Student: What is the target, and where is its site?

Tutor: It is a pyridoxamine 5'-phosphate oxidase N-terminal domain-containing protein from the Terrabacteria group. The site spans several loops and parts of its strands.

Student: The target sequence is: MTPKISRPKFPKGYVDNPTSEVPWEYVEKRLTDSMNYWLCTVRPNGVPHVIPRWGVFMDGKFYYDGSPETRHARNLEQNPNVSLHLESGSEAIILDGTSQAASKPEPELAQRLAEAYRVKYESQGYAPKPDQWDEGGLYVFTPRQCLAWTVFFENPTKFTFES

The starting nanobody is: QVQLVESGGGLVQAGGSLRLSCAASGRPVSSLDMGWFRQAPGKEREFVAAIDKIEGDTYYADSVKGRFTISRDNAKNTVYLQMNSLKPEDTAVYYCAATSPPGANPRNPKSFNYWGQGTQVTVSS

This is the structural model for those sequences.
Amino acid sequence: MTPKISRPKFPKGYVDNPTSEVPWEYVEKRLTDSMNYWLCTVRPNGVPHVIPRWGVFMDGKFYYDGSPETRHARNLEQNPNVSLHLESGSEAIILDGTSQAASKPEPELAQRLAEAYRVKYESQGYAPKPDQWDEGGLYVFTPRQCLAWTVFFENPTKFTFES
Amino acid sequence: QVQLVESGGGLVQAGGSLRLSCAASGRPVSSLDMGWFRQAPGKEREFVAAIDKIEGDTYYADSVKGRFTISRDNAKNTVYLQMNSLKPEDTAVYYCAATSPPGANPRNPKSFNYWGQGTQVTVSS
Repeated sequence: MTPKISRPKFPKGYVDNPTSEVPWEYVEKRLTDSMNYWLCTVRPNGVPHVIPRWGVFMDGKFYYDGSPETRHARNLEQNPNVSLHLESGSEAIILDGTSQAASKPEPELAQRLAEAYRVKYESQGYAPKPDQWDEGGLYVFTPRQCLAWTVFFENPTKFTFES
Repeated sequence: QVQLVESGGGLVQAGGSLRLSCAASGRPVSSLDMGWFRQAPGKEREFVAAIDKIEGDTYYADSVKGRFTISRDNAKNTVYLQMNSLKPEDTAVYYCAATSPPGANPRNPKSFNYWGQGTQVTVSS
């Protein structure tokens, strides 16, 4: 499923003459291959909370481990809006959307998640089994839009996901 | 690679205290989420306490809240479990555990990828 592509709106003089767009396939590969994801949530008092996460991008969603006792998970109880971005500002990928605690995944999804985690993180000693999430601890981020560029003045691109 | 070695277990009378130590090598304890788990005979391994690396937040099982304290000493690369007001039901093998994934579930032993060999704690009535 390919999201709708458009230009981000910038103030006059910021990016007057862009010449290209970032393909969604590039963004999807960056999201799939990245090791670290910066998760931004909102505290009840409105103060931002930003922390890195491990996780896997699959089927257009980002799955990650969590605990209902952590600040980022507690923040979701009152405000499910989340910004999620990769590590580079020069070749940026920035998502906004929502996160929530996921129900126990169906066996096929659990096996696919475990395999995706194993491929990415086994060399660093983390390879969960499919039963990892039987008692909770799985979170899912669903993107609504994505802002991306590889050269800011040439190809800033906005992706919008139908929901 | 991270190696964890527990010490400080032993026999103690009910109401007594023990301090367990978990010496880490290979990585600084400040770069790891650290936890203590325990396993009594015939039971599954259960969560006792954890300390996260990012903000140093501590988490405790309800059965040990107020009696046990997890702490770390970065200079000695060691995590401690101070156990006070010990009860016979605290008798178990105590395991130190560590993981590096940010924000892993500290209560789930499946979230931890490094484990020590365990140290026996026996609380006599």

How does it sit on the target?

Tutor: It has no reliable predicted placement. All structures and binding effects here come from modelling and assessing interfaces, not from measurement. Residues are numbered sequentially along each chain, without an antibody scheme.

Student: What does leucine in place of the binder's Glu55, in CDR2, do?

Tutor: It scores below the start, which remains the reference, meaning the best design so far. Neither version docks convincingly, so contacts cannot explain the drop.

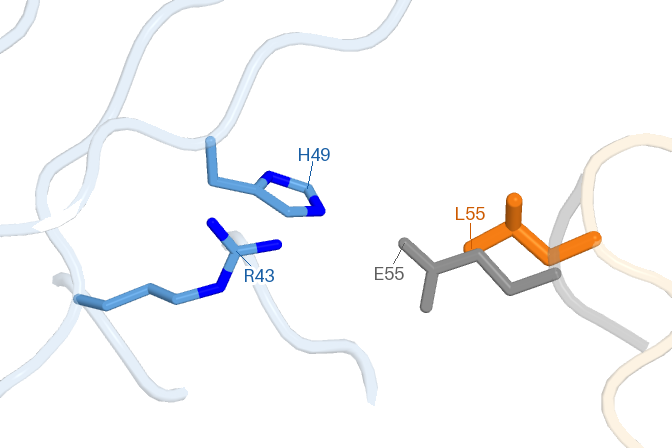
Leucine (orange) in place of Glu55 (gray), with target Arg43 and His49 (blue). Each close-up shows one of several predicted models, with close polar atoms joined by dashes; the text goes by what most predictions agree on, which may be fewer bonds.

Student: And tyrosine in place of Asn105 with serine in place of Asn113, both in CDR3?

Tutor: The pair is predicted to bind better and becomes the reference. A credible complex emerges: Tyr105 lies against target Ser67, Pro68, Gly136 and Gly137, while Ser113 hydrogen-bonds to the backbone of target Gly125. A flat ring plausibly suits the exposed backbone around glycines, but this step cannot apportion credit between the swaps.

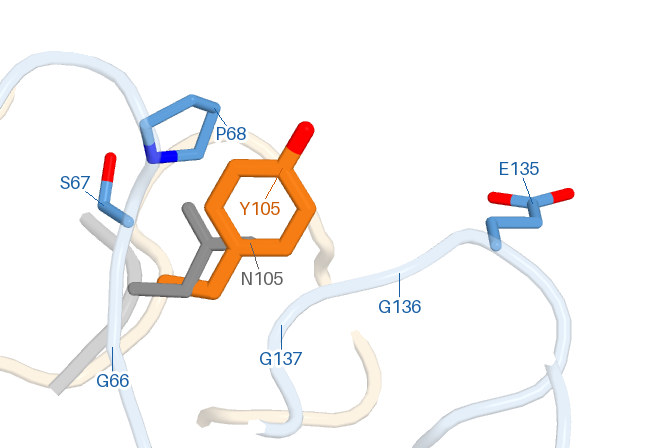
Tyrosine in place of Asn105, with target Ser67, Pro68, Gly136 and Gly137.

Student: What about threonine in place of Pro102, in CDR3?

Tutor: That is a poorer predicted binder. Proline rests against target Arg53 and Trp54, whereas with threonine the nanobody's placement becomes uncertain. Proline may supply both packing and loop stiffness.

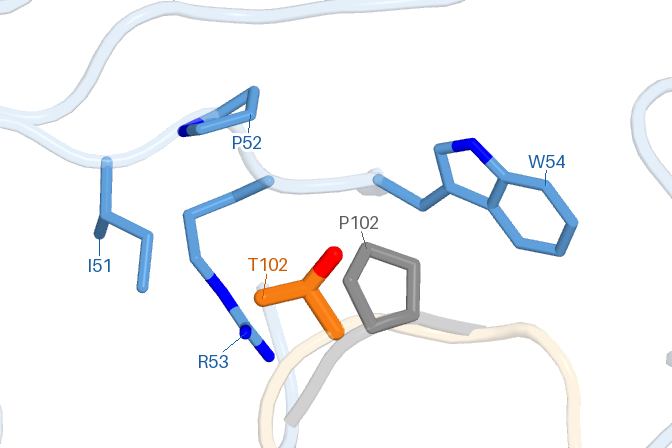
Threonine in place of Pro102, with target Arg53 and Trp54.

Student: And proline in place of nearby Ser100?

Tutor: This swap is predicted to stabilize the complex and joins the reference. Serine touches target Trp54 and hydrogen-bonds to the backbone of target Gln124. Proline gives up that bond, keeps Trp54 and adds target Gly125. Extra packing and a stiffer loop probably outweigh the loss.

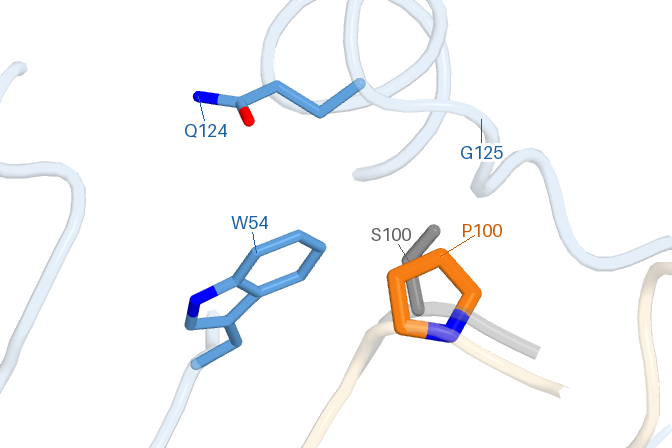
Proline in place of Ser100, with target Trp54, Gln124 and Gly125.

Student: How does arginine in place of Pro101, next door, fare?

Tutor: It is predicted to bind more weakly. Arginine keeps proline's contacts with target Trp54 and Tyr126, adding a hydrogen bond to that tyrosine and a salt bridge to target Asp65. But binder Ile54 and Pro100 lose touch with target Ile51 and Gly125 respectively, and binder Asn108 loses its bond to the backbone of target Gln132. The local gains seem to cost the wider fit.

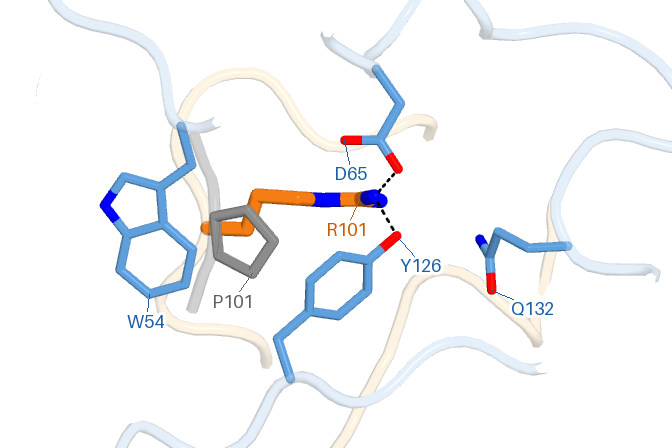
Arginine in place of Pro101, with target Trp54, Asp65 and Tyr126.

Student: What about leucine in place of Lys110, later in CDR3?

Tutor: It scores below the reference. Both side chains touch target Asp131 and Gln132, but leucine cannot form lysine's salt bridge with Asp131, suggesting that the charge matters.

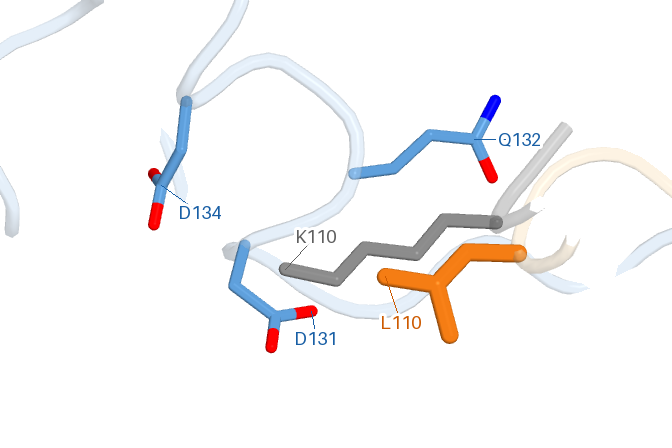
Leucine in place of Lys110, with target Asp131 and Gln132.

Student: And aspartate in place of the binder's Tyr105?

Tutor: That is predicted to destabilize the complex. Aspartate still reaches target Ser67 but loses Pro68, Gly136 and Gly137. A short, charged side chain appears unable to cover the surface the ring does.

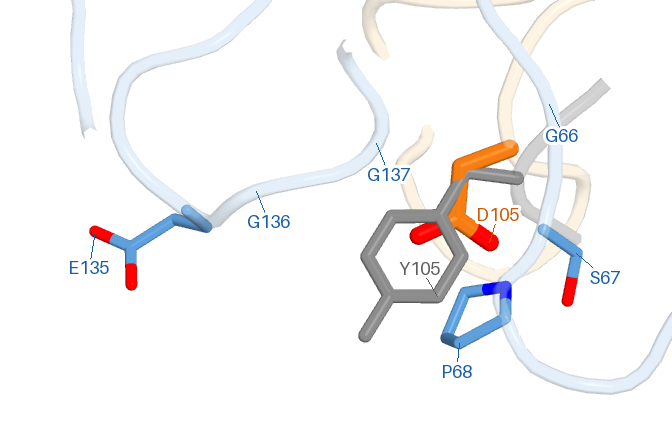
Aspartate in place of Tyr105, with target Ser67, Pro68, Gly136 and Gly137.

Student: What happens with tryptophan in place of Ala104, in CDR3?

Tutor: The design is predicted to bind far worse. Alanine only grazes target Ser67, and with tryptophan no dependable arrangement emerges. The bulky double ring may not fit this part of the loop, though there are no contacts to confirm that.

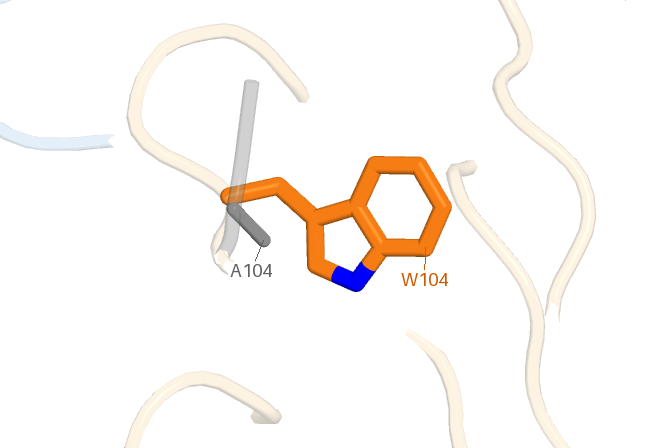
Tryptophan in place of Ala104, with no target residue near enough to draw.

Student: And serine in place of Arg107, in the same loop?

Tutor: It scores about level with the reference, so arginine stays. Arginine's packing and salt bridge with target Glu69 give way to a hydrogen bond with that same residue. Either polar contact seems adequate.

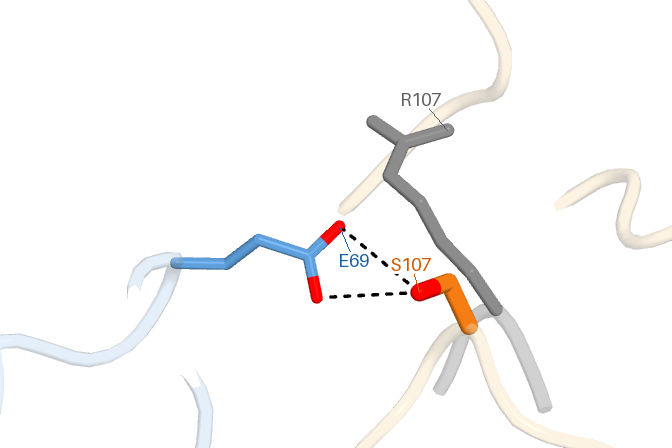
Serine in place of Arg107, with target Glu69.

Student: What about phenylalanine in place of the binder's Pro101?

Tutor: It is a far poorer predicted binder. Proline nestles against target Trp54 and Tyr126, while the phenylalanine version cannot be placed with confidence. Since arginine also falls short, proline's compact shape or backbone constraint probably matters here.

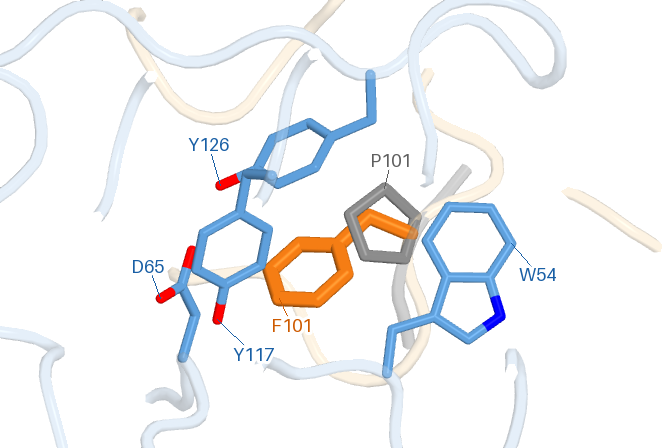
Phenylalanine in place of Pro101, with target Trp54, Asp65, Tyr117 and Tyr126.

Student: And phenylalanine in place of Pro106, also in CDR3?

Tutor: This design is predicted to bind far more tightly and becomes the reference. Proline hardly reaches target Ser67, whereas phenylalanine presses against target Ser67 and Glu69. The backbones of binder Phe106 and Ala104 both gain hydrogen bonds to Ser67, although binder Ile54 loses target Ile51 and binder Pro102 loses its backbone bond to target Arg53. Replacing proline frees a backbone NH and may let the loop settle closer, while the ring adds surface.

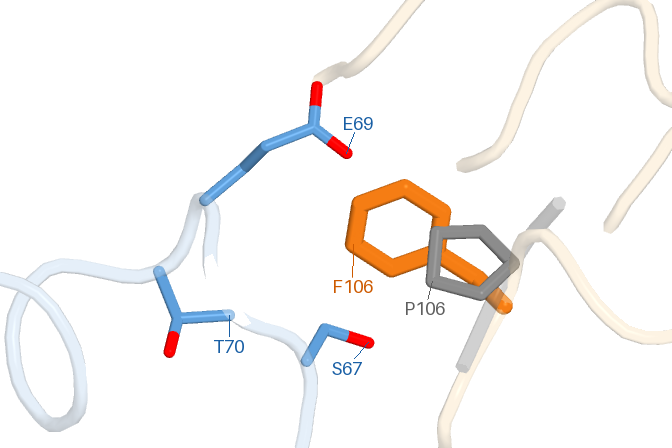
Phenylalanine in place of Pro106, with target Ser67, Glu69 and Thr70.

Student: How does leucine in place of the neighbouring Tyr105 do?

Tutor: It scores below the new reference. On the target, leucine keeps Gly137 and adds Gly66 but loses Ser67, Pro68 and Gly136. Binder Pro102 and Gly103 gain backbone bonds to target Arg53 and Ser67 respectively, yet binder Ala104 and Phe106 lose theirs to Ser67, and binder Tyr59 leaves target Thr70. Hydrophobicity alone seems unable to replace tyrosine's shape.

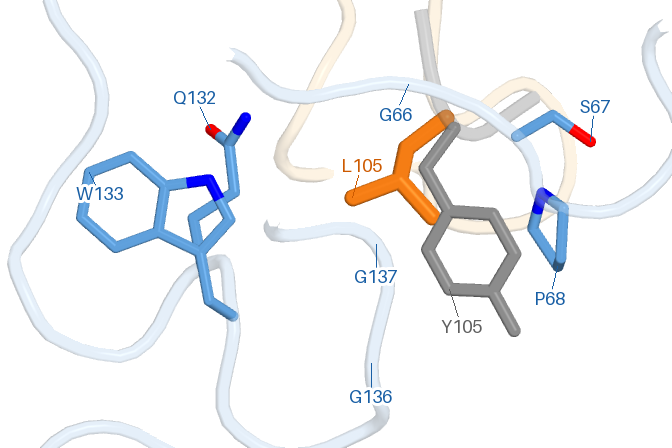
Leucine in place of Tyr105, with target Gly66, Ser67, Pro68, Gly136 and Gly137.

Student: What about a step with valine in place of Thr99 and isoleucine in place of Ala104, both in CDR3?

Tutor: Predicted binding is about unchanged, and neither swap is kept. Valine meets target Tyr126, which threonine only skims. Isoleucine retains the backbone bond to target Ser67 and reaches target Asp65, but binder Pro102 loses its packing against target Arg53. These effects may cancel, and the swaps cannot be judged separately.

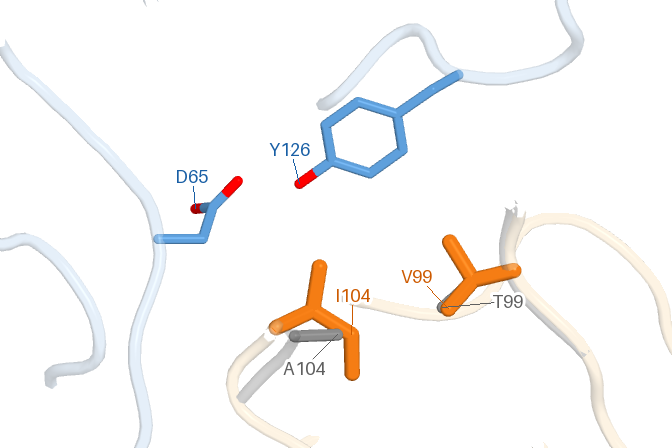
Valine in place of Thr99 and isoleucine in place of Ala104, with target Asp65 and Tyr126.

Student: And arginine in place of the binder's Lys110?

Tutor: The two score about alike, and lysine stays. Arginine preserves the contacts with target Asp131 and Gln132, including the salt bridge. Taken with leucine's result, this suggests that positive charge is what counts.

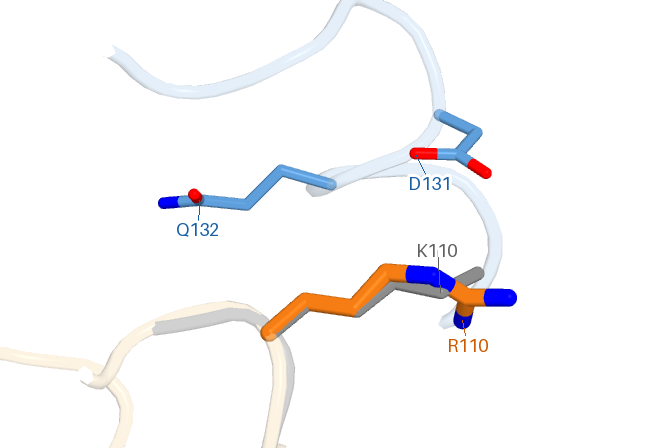
Arginine in place of Lys110, with target Asp131 and Gln132.

Student: What does alanine in place of Ser111, in CDR3, do?

Tutor: It leaves the complex's predicted stability much the same and is not carried forward. Both residues merely brush target Tyr126 and Gln132, so the hydroxyl probably contributes little.

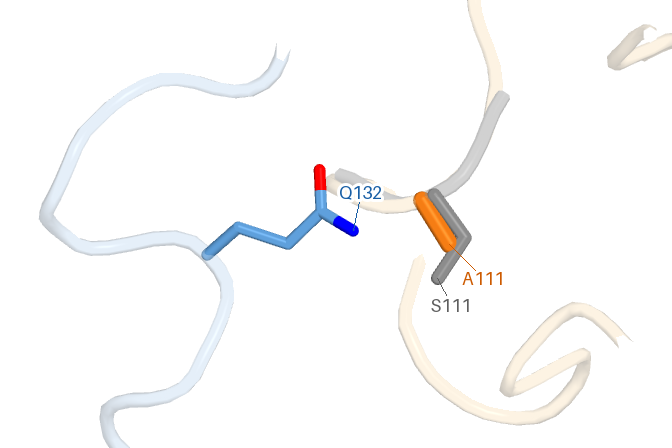
Alanine in place of Ser111, with target Gln132.

Student: And lysine in place of Arg27, in CDR1?

Tutor: It is predicted to bind about as well, so the reference stands. Each hydrogen-bonds to the backbone of target Gln124, and either long donor apparently serves.

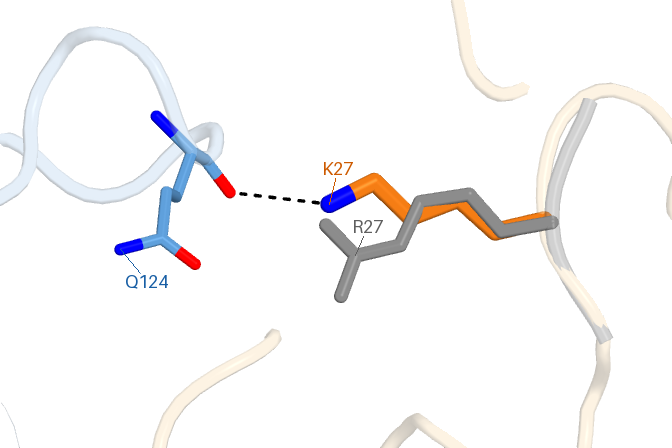
Lysine in place of Arg27, with target Gln124.

Student: Which design is best overall?

Tutor: The one carrying Pro100, Tyr105, Phe106 and Ser113. It scores far above the start, with a confidently modelled interface. Its sequence is: QVQLVESGGGLVQAGGSLRLSCAASGRPVSSLDMGWFRQAPGKEREFVAAIDKIEGDTYYADSVKGRFTISRDNAKNTVYLQMNSLKPEDTAVYYCAATPPPGAYFRNPKSFSYWGQGTQVTVSS

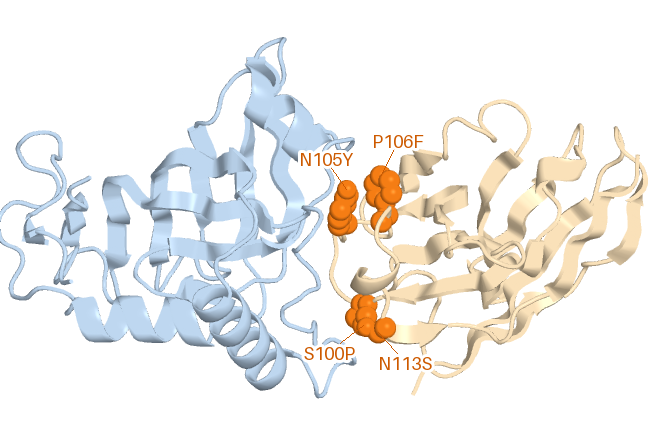
The final complex, with the target pale blue, the binder pale orange and side chains that differ from the start as orange spheres.

Student: So what does this target want from a binder?

Tutor: The predictions favor an interface carried mostly by CDR3. They favor prolines at binder positions 100 to 102 around target Trp54, tyrosine at 105 across target Pro68, Gly136 and Gly137, and phenylalanine at 106, with the loop's backbone bonding to target Ser67. Position 110 does best with a positive charge facing target Asp131, while 107 accepts arginine or serine opposite target Glu69. Binder Ser113 bonds to the target's backbone, though its separate worth is unknown.

The predictions disfavor replacing binder Pro101 or Pro102, tryptophan at 104, aspartate or leucine at 105, and leucine at 110. Leucine also scores below glutamate at 55 in the starting design, and that glutamate hydrogen-bonds to target His49 in the final model. A new contact appears worthwhile only when it outweighs what the rest of the interface gives up.